# Nanobody design against a KTSC domain-containing protein

A tyrosine on a loop, just after a pair of glycines, is the landmark of this site on the target, a KTSC domain-containing protein. It offers a binder an aromatic ring beside exposed backbone, with helices and strands making up the surrounding surface.

Target sequence: MERYRNLSGDSGVEAYEIGDDFVAVRFRHGVVYWYTEASVGARHVAALKRLAQRGQGLSTYISRHADVSGGYARKDPDD

The binder is a 119-residue nanobody (VHH) that starts as: QVQLQESGGGLVQAGGSLRLSCAASERISSFNAFGWYRQAPGKEREFVATILDRYFPGYADSVKGRFTISRDNAKNTVYLQMNSLKPEDTAVYYCAAYSKRGGVVTTYWGQGTQVTVSS

Modelled complex:
Amino acid sequence: MERYRNLSGDSGVEAYEIGDDFVAVRFRHGVVYWYTEASVGARHVAALKRLAQRGQGLSTYISRHADVSGGYARKDPDD
Amino acid sequence: QVQLQESGGGLVQAGGSLRLSCAASERISSFNAFGWYRQAPGKEREFVATILDRYFPGYADSVKGRFTISRDNAKNTVYLQMNSLKPEDTAVYYCAAYSKRGGVVTTYWGQGTQVTVSS
Repeated sequence: MERYRNLSGDSGVEAYEIGDDFVAVRFRHGVVYWYTEASVGARHVAALKRLAQRGQGLSTYISRHADVSGGYARKDPDD
Repeated sequence: QVQLQESGGGLVQAGGSLRLSCAASERISSFNAFGWYRQAPGKEREFVATILDRYFPGYADSVKGRFTISRDNAKNTVYLQMNSLKPEDTAVYYCAAYSKRGGVVTTYWGQGTQVTVSS
């Protein structure tokens, strides 16, 4: 995974991984959320890729889009 | 059918606090995320807060620093702690739960609870 730059200094996002059709996002507590084009659509995955690479706004985007917040493909570890 | 029920609304003076609760008819661990929304008369429903897990809350700018969303799996309840309330916070507050079933995100809504903040 790539280190998230956390330019705001207040994000809980630690790292990310970008693939052809997905973004995986790791938080400081060790949980990884997977966002795929199948689960949230290509438009959201493209936005998540851009924000991850920018190092700012990623968690805010996820929180404010219900179809992203509710639409992750999986969570590791699962509850 | 999934049912959500809000409670804890009421009348409070500006600067005061309220805690909203949202009880679910299913285990809250079976949902991907929860949110709080609000709607004032004559306005569109607006985002207030979202929580995916206890370490991943998110807030609208207008409530950041004053409101705290939380969840308690043992009590099967999602909360919204509202501090430093302003008259502008007056609205009906709705709990939302998000589930992904059959590849589709479904949003379940509560009935709403009235919050009135007097100056």

All structures and changes in binding described here are computed predictions, not experimental observations. Residues are numbered sequentially along each chain, not by an antibody scheme. Each trial mutates the working design, the best so far, and is compared with it.

## Trial 1: Y98R/T107I

The binder is changed by Y98R/T107I in CDR3, where Y98 rests against target A66 and G70 and T107 has no lasting contact. What follows for predicted binding is a large impairment.

The variant cannot be placed reliably on the target. A charge may be unwelcome against these small, uncharged helix residues, though T107I could also contribute. Neither mutation is kept.

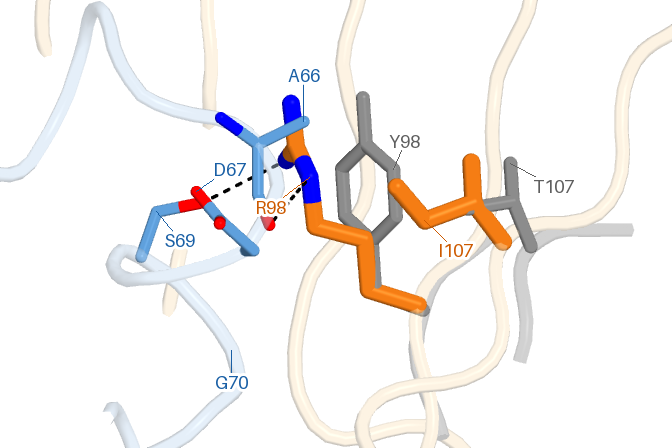
Y98R/T107I near target A66, S69 and G70, with old side chains in gray, new ones in orange and target residues in blue. Only one of the repeated predictions is pictured each time, with dashes for its possible hydrogen bonds; a bond that most other predictions lack is treated as absent in the text.

## Trial 2: S29E/L52W

Binder S29 in CDR1 makes no regular contact, while L52 in CDR2 sits against target Y33, S69 and Y72. In the S29E/L52W variant, the modelled interaction is greatly weakened, and the pair is dropped.

No dependable binding arrangement emerges. Tryptophan may be too bulky for the space by the target's tyrosines, although its effect is not separated from that of S29E.

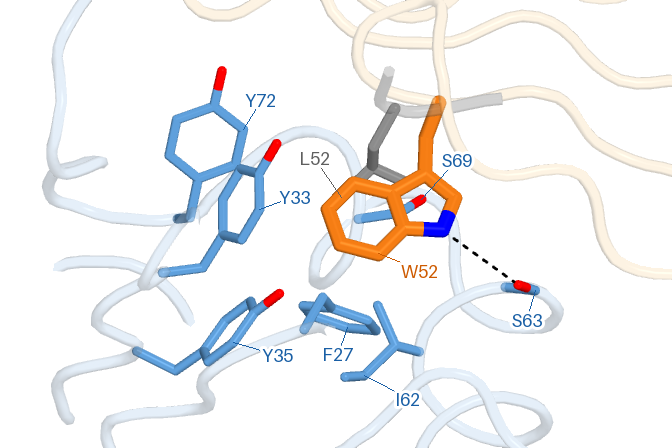
L52W among target Y33, Y35, I62, S69 and Y72.

## Trial 3: Y55R

Binder Y55 in CDR2 lies against H29 on a target loop. The Y55R variant's engagement with the target is predicted to fade sharply, so tyrosine stays.

The variant's position on the target is uncertain. A neutral ring plausibly suits the histidine better than a flexible, positively charged chain does.

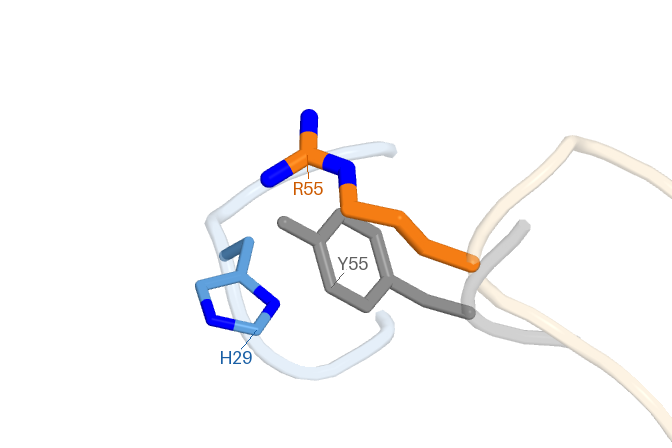
Y55R beside target H29.

## Trial 4: F34M/K100R

Binder F34 in CDR1 has no stable contact, and K100 in CDR3 touches target G71. F34M/K100R, compared with the working design, is predicted to roughly preserve affinity.

R100 reaches target S39 as well as G71, M34 stays out of contact, and binder V105 loses its packing against target G70. The gain and loss may offset each other, and the charge is unchanged. The starting sequence remains the working design.

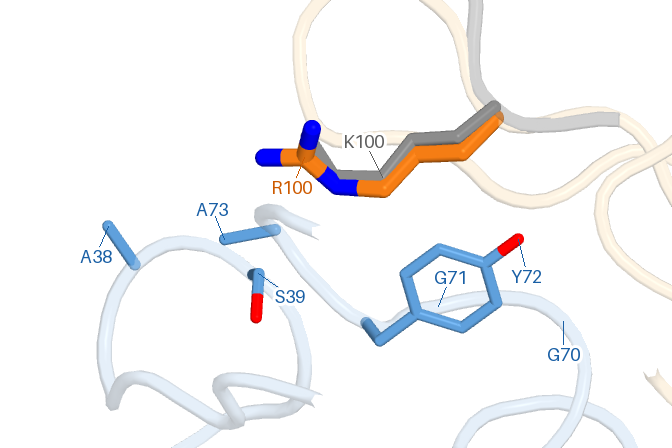
K100R near target S39, G71 and A73.

## Trial 5: R54E/Y98M

Binder R54 in CDR2 has no steady partner on the target, while Y98 covers target A66 and G70. In this binder, R54E/Y98M boosts predicted binding, and both mutations are carried forward.

M98 keeps only the A66 contact, E54 gains none, and the salt bridge from binder D61 to target R64 disappears. These contacts do not explain the improvement. Methionine may fit the helix more easily, or the charge reversal may help at a distance.

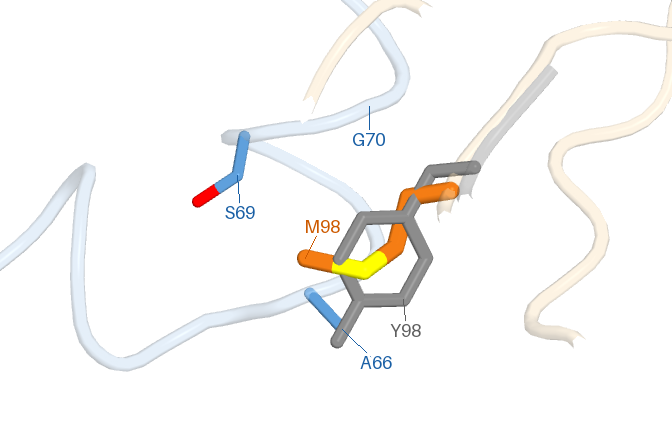
Y98M beside target A66, S69 and G70.

## Trial 6: K100L

K100L replaces the binder lysine that touches target G71 with a shorter, nonpolar side chain. Scoring it suggests better predicted binding, and it joins the working design.

L100 settles against target S39. Elsewhere, binder N32 gains hydrogen bonding with target Y72, and binder D53 forms a salt bridge with target K75. Since arginine brought no gain in trial 4, removing the positive charge may be what lets the loops seat better.

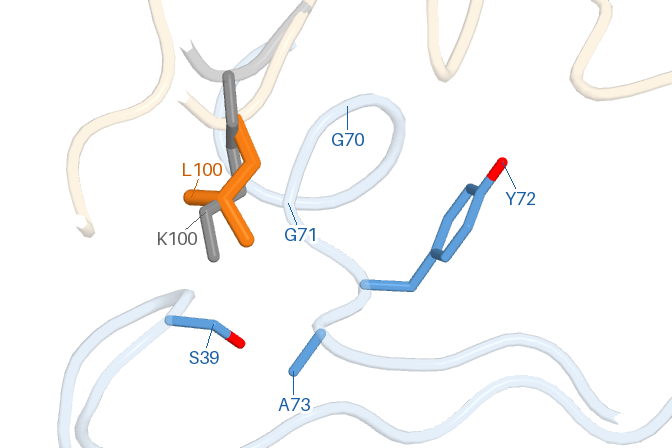
K100L near target S39, G71 and Y72.

## Trial 7: N32Y/F56P

Binder N32 in CDR1 lies against target G70 and Y72 and hydrogen-bonds to their backbone. F56 in CDR2 nestles among target F27, Y33, S59 and I62. Changing the binder by N32Y/F56P brings a severe impairment in computed binding, and both mutations are discarded.

No convincing complex is found. Tyrosine lacks asparagine's amide, and proline removes an aromatic ring while constraining the backbone, so either could be responsible.

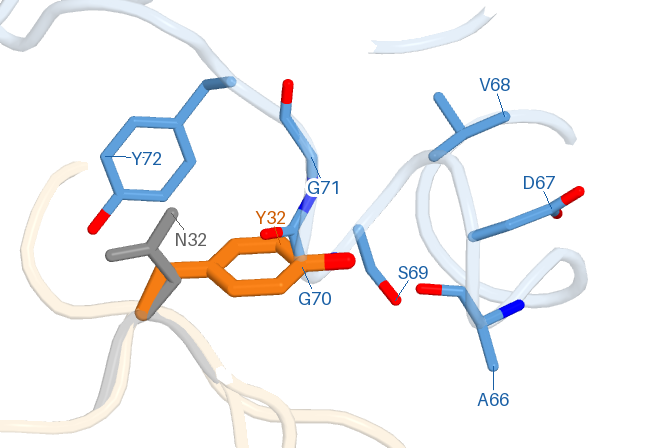
N32Y, overlaid on the earlier design's pose, near target S69, G70, G71 and Y72.

## Trial 8: L52E

L52E puts an acid in place of the binder leucine that meets target Y33, S69 and Y72. In this variant, the predicted interaction is much weaker, and leucine is retained.

The new contacts cannot be read with confidence. Burying a carboxylate beside aromatic rings probably costs it water without supplying a compensating charge.

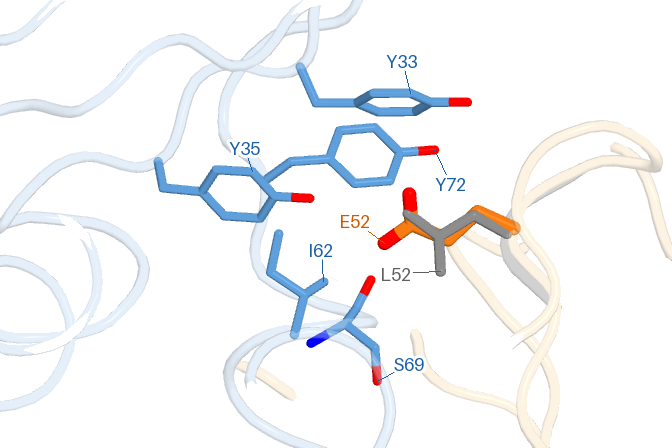
L52E, placed on the earlier design's pose, among target Y33, S69 and Y72.

## Trial 9: F56W/G58H

In CDR2, F56 occupies the patch formed by target F27, Y33, S59 and I62, while G58 only grazes target S63. The F56W/G58H variant's engagement is expected to fall steeply, so it is set aside.

The variant has no well-defined placement. Both mutations add bulk, and either may crowd CDR2 away from the target.

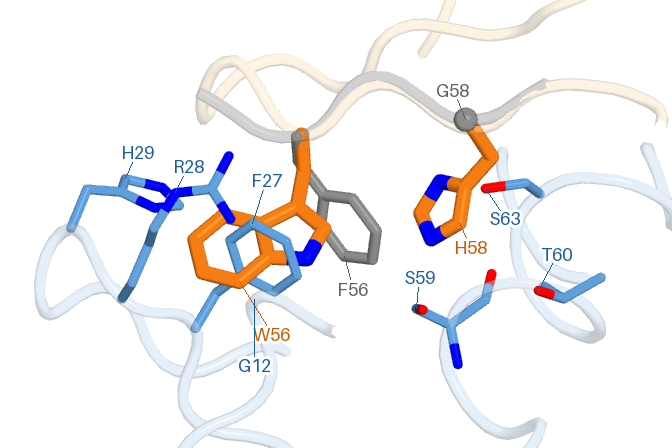
F56W/G58H, superimposed on the earlier design's pose, near target F27, H29, S59 and S63.

## Trial 10: A33W/G103L

Binder A33 in CDR1 contacts target S69, and G103 in CDR3 brushes target A38 and S39. A33W/G103L is predicted to reduce affinity greatly relative to the working design, and is not kept.

No trustworthy complex results. Tryptophan may not fit where a methyl group meets the helix, or CDR3 may tolerate leucine poorly.

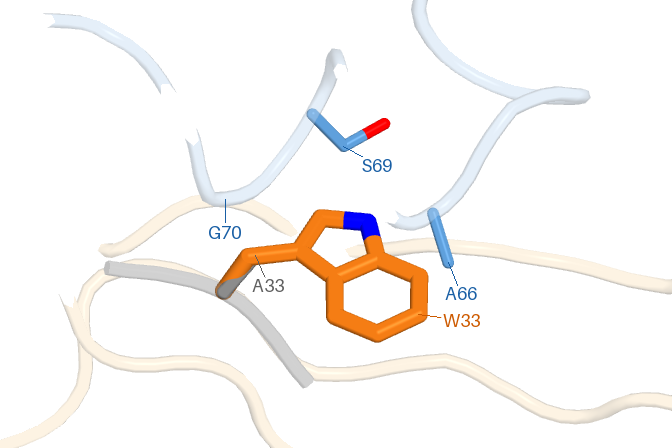
A33W beside target A66, S69 and G70.

## Trial 11: N32W/D53W

Binder N32 bonds to the backbone of target G70 and Y72, while D53 hydrogen-bonds to target Y33 and pairs with target K75. In this binder, N32W/D53W sharply reduces modelled binding, and the working design stands.

How the variant would sit is unresolved. Large indole rings are unlikely to reproduce these short polar links, though the loss cannot be assigned to either mutation alone.

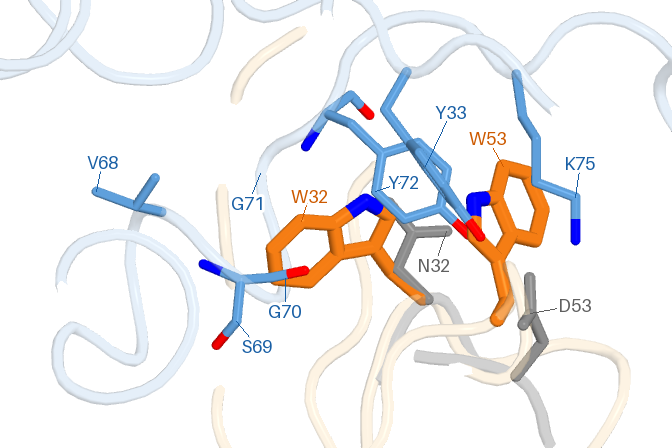
N32W/D53W, overlaid on the earlier design's pose, near target Y33, G70, Y72 and K75.

## Trial 12: N32I/L52Y

Binder N32 and L52 both touch target Y72, with N32 also on target G70 and L52 on target Y33 and S69. Scoring N32I/L52Y suggests far poorer predicted binding, and neither is adopted.

There is no reliable structure to inspect. Isoleucine's side chain cannot hydrogen-bond, and tyrosine may overfill the leucine's space, as suspected for tryptophan.

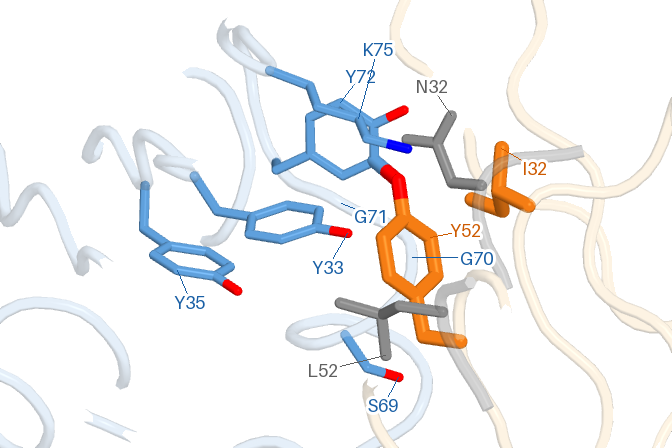
N32I/L52Y among target Y33, S69, G70 and Y72.

## Trial 13: N32R/V105T

The binder is changed by N32R/V105T, where N32 holds the backbone of target G70 and Y72 and V105 in CDR3 leans on target D67 and G70. A large predicted impairment follows, and the pair is dropped.

R32 still touches both its partners but hydrogen-bonds only to the Y72 backbone, and its own backbone bond is gone. T105 keeps only D67. Binder L52 loses target Y72, binder L100 moves from target S39 to G71, and binder T50 changes its hydrogen bond to target S63. A looser hold around target G70 may be shifting the whole interface.

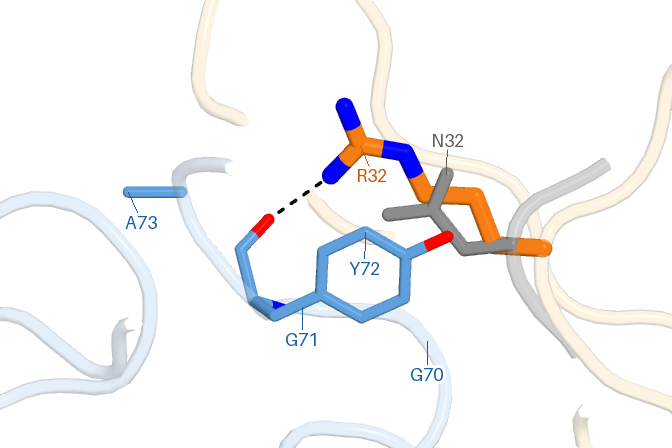
N32R beside target G70, G71, Y72 and A73.

## Trial 14: S99Y/L100Y

In CDR3, S99 skims target G70 and L100 rests on target S39. In the S99Y/L100Y variant, the computed interaction is weakened, so neither mutation is kept.

Y99 finds no lasting partner, Y100 touches target S39 and A73, and binder M98 reaches target G70. The added contacts do not account for the decline, though adjacent bulky rings might strain the loop.

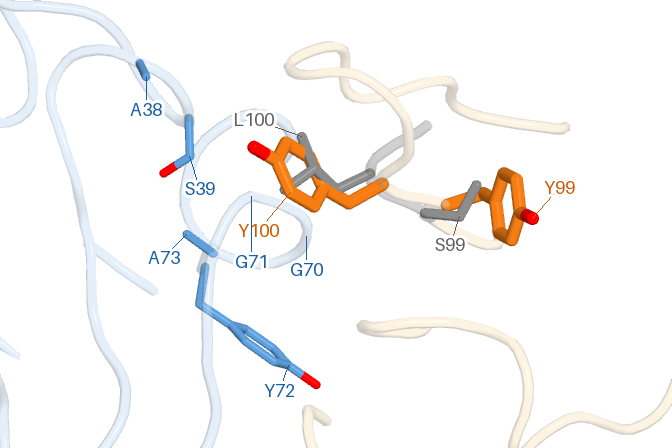
S99Y/L100Y near target S39, G70 and A73.

## Trial 15: D53T/Y55F

Binder D53 makes a hydrogen bond to target Y33 and a salt bridge to target K75, while Y55 meets target H29. The D53T/Y55F variant's engagement is predicted to fade, and the working design is unchanged.

F55 still lies against H29, but T53 hardly reaches Y33 or K75, and binder T50 loses its hydrogen bond to the backbone of target S63. The missing polar links are the likelier cause, although removing the tyrosine hydroxyl is not tested separately.

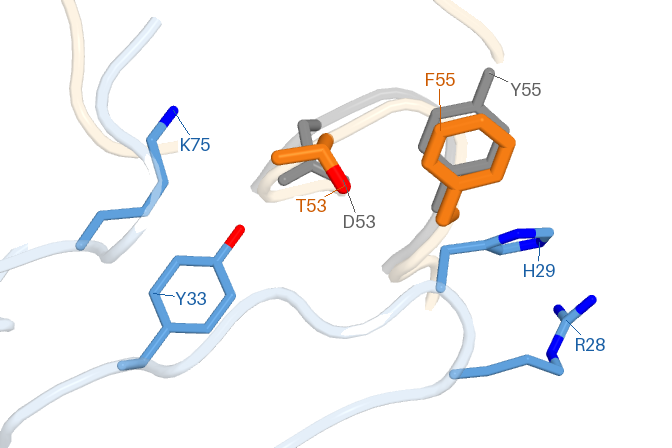
D53T/Y55F near target H29, Y33 and K75.

## Trial 16: N32M

N32M changes only the binder asparagine that bonds to the backbone of target G70 and Y72. Compared with the working design, it is predicted to reduce affinity greatly, so asparagine stays.

The variant finds no clear placement. Methionine is flexible but has no amide, which suggests that packing alone cannot replace short, well-aimed hydrogen bonds here.

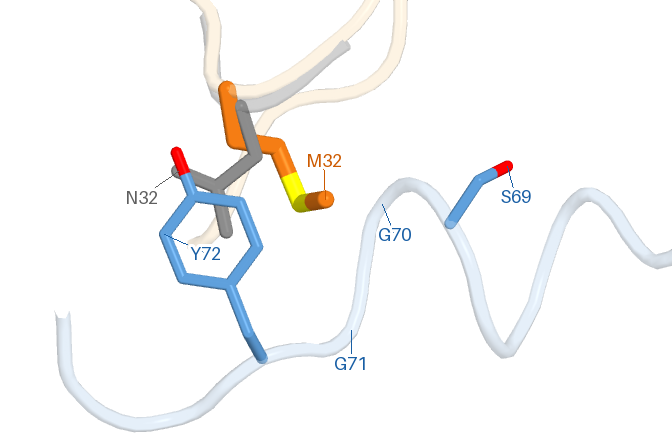
N32M, placed on the earlier design's pose, beside target S69, G70, G71 and Y72.

## Trial 17: G103D

Binder G103 makes only glancing contact with target A38 and S39. In this binder, G103D leaves predicted binding about the same and is not carried forward.

D103 rests against A38, which offers its charge no partner. The position probably lies at the rim of the interface, where aspartate can remain hydrated.

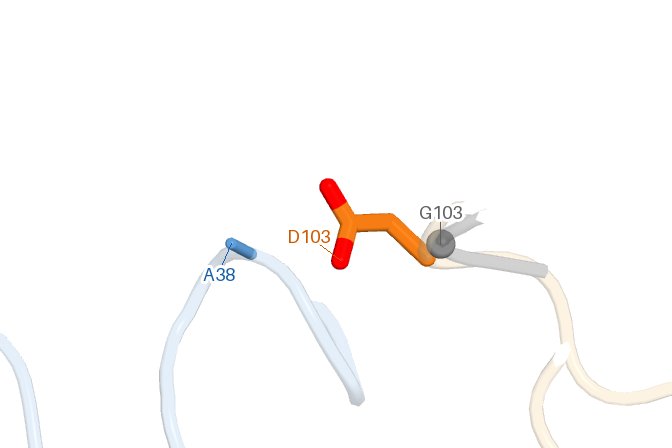
G103D beside target A38.

## Trial 18: L52M/P57T

In CDR2, L52 contacts target Y33, S69 and Y72, while P57 has no consistent contact. Scoring L52M/P57T suggests better predicted binding, and both enter the working design.

M52 keeps Y33 and S69 but not Y72, and T57 lightly touches target S63. Binder D61 regains its salt bridge with target R64, while binder D53 loses its bridge with target K75. Methionine may suit the space by being nonpolar and pliable, or removing proline may let CDR2 relax. Neither can be credited alone.

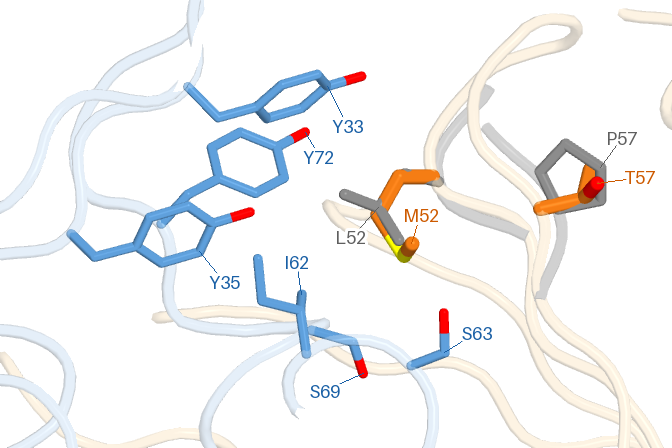
L52M/P57T near target Y33, S63, S69 and Y72.

## Trial 19: N32I

The binder is changed by N32I, now on its own, at the residue that hydrogen-bonds to target G70 and Y72. The predicted result is a severe impairment, and the mutation is discarded.

No credible binding arrangement appears. A branched, nonpolar side chain probably leaves the target backbone without a partner. N32I may therefore have been enough to explain trial 12, leaving the effect of L52Y unknown.

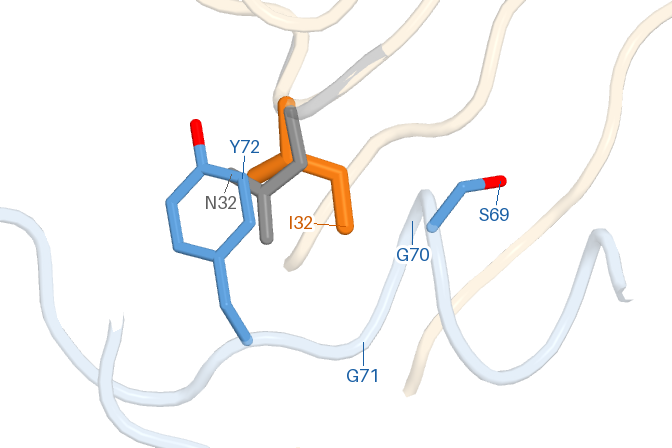
N32I, overlaid on the earlier design's pose, beside target S69, G70, G71 and Y72.

## The final design

The best design comes from trial 18 and carries L52M/R54E/P57T/Y98M/K100L. It is predicted to bind far better than the start, and its interface is modelled with confidence.

Final sequence: QVQLQESGGGLVQAGGSLRLSCAASERISSFNAFGWYRQAPGKEREFVATIMDEYFTGYADSVKGRFTISRDNAKNTVYLQMNSLKPEDTAVYYCAAMSLRGGVVTTYWGQGTQVTVSS

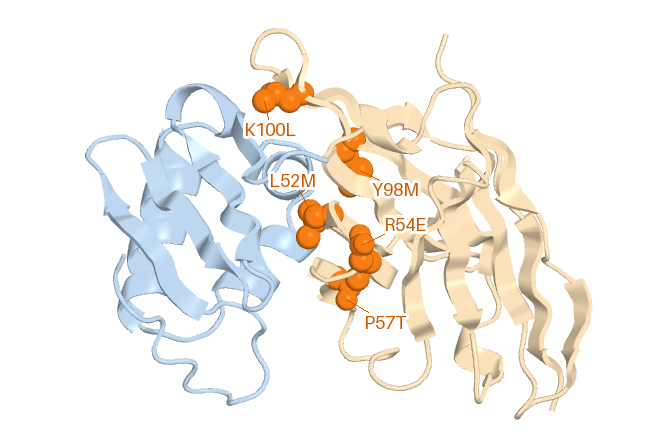
The whole final complex, with the target in pale blue, the binder in pale orange and side chains that differ from the start as orange spheres.

## What this target wants from a binder

The predictions most clearly favor asparagine at binder position 32, where a compact amide meets the backbone of target G70 and Y72. Every variant replacing it fares far worse, including the single mutations to methionine and isoleucine. Next to it, the small binder A33 fits against target S69.

In CDR2, they favor a nonpolar, nonaromatic side chain at 52 against target Y33 and S69, aspartate at 53 to hydrogen-bond with target Y33, tyrosine at 55 beside target H29, and phenylalanine at 56 in the patch around target F27 and I62. The evidence for 53 and 56 comes only from paired mutations. Binder F47, T50, Y59 and D61, none of them varied, complete the contact with target S63 and R64.

In CDR3, the preferred design has moderately sized nonpolar residues: M98 against target A66, V105 against target D67 and G70, and L100, which improves predicted binding on its own despite having no steady contact in the final model.

The predictions argue against an acid at binder position 52 and arginine at 55. Less certainly, because the mutations come in pairs, they disfavor arginine at 98 and larger rings at 33, 52, 53, 56, 58, 99 and 100. Overall they favor a close fit that preserves the hydrogen bonds to the target's backbone over extra bulk or extra contacts.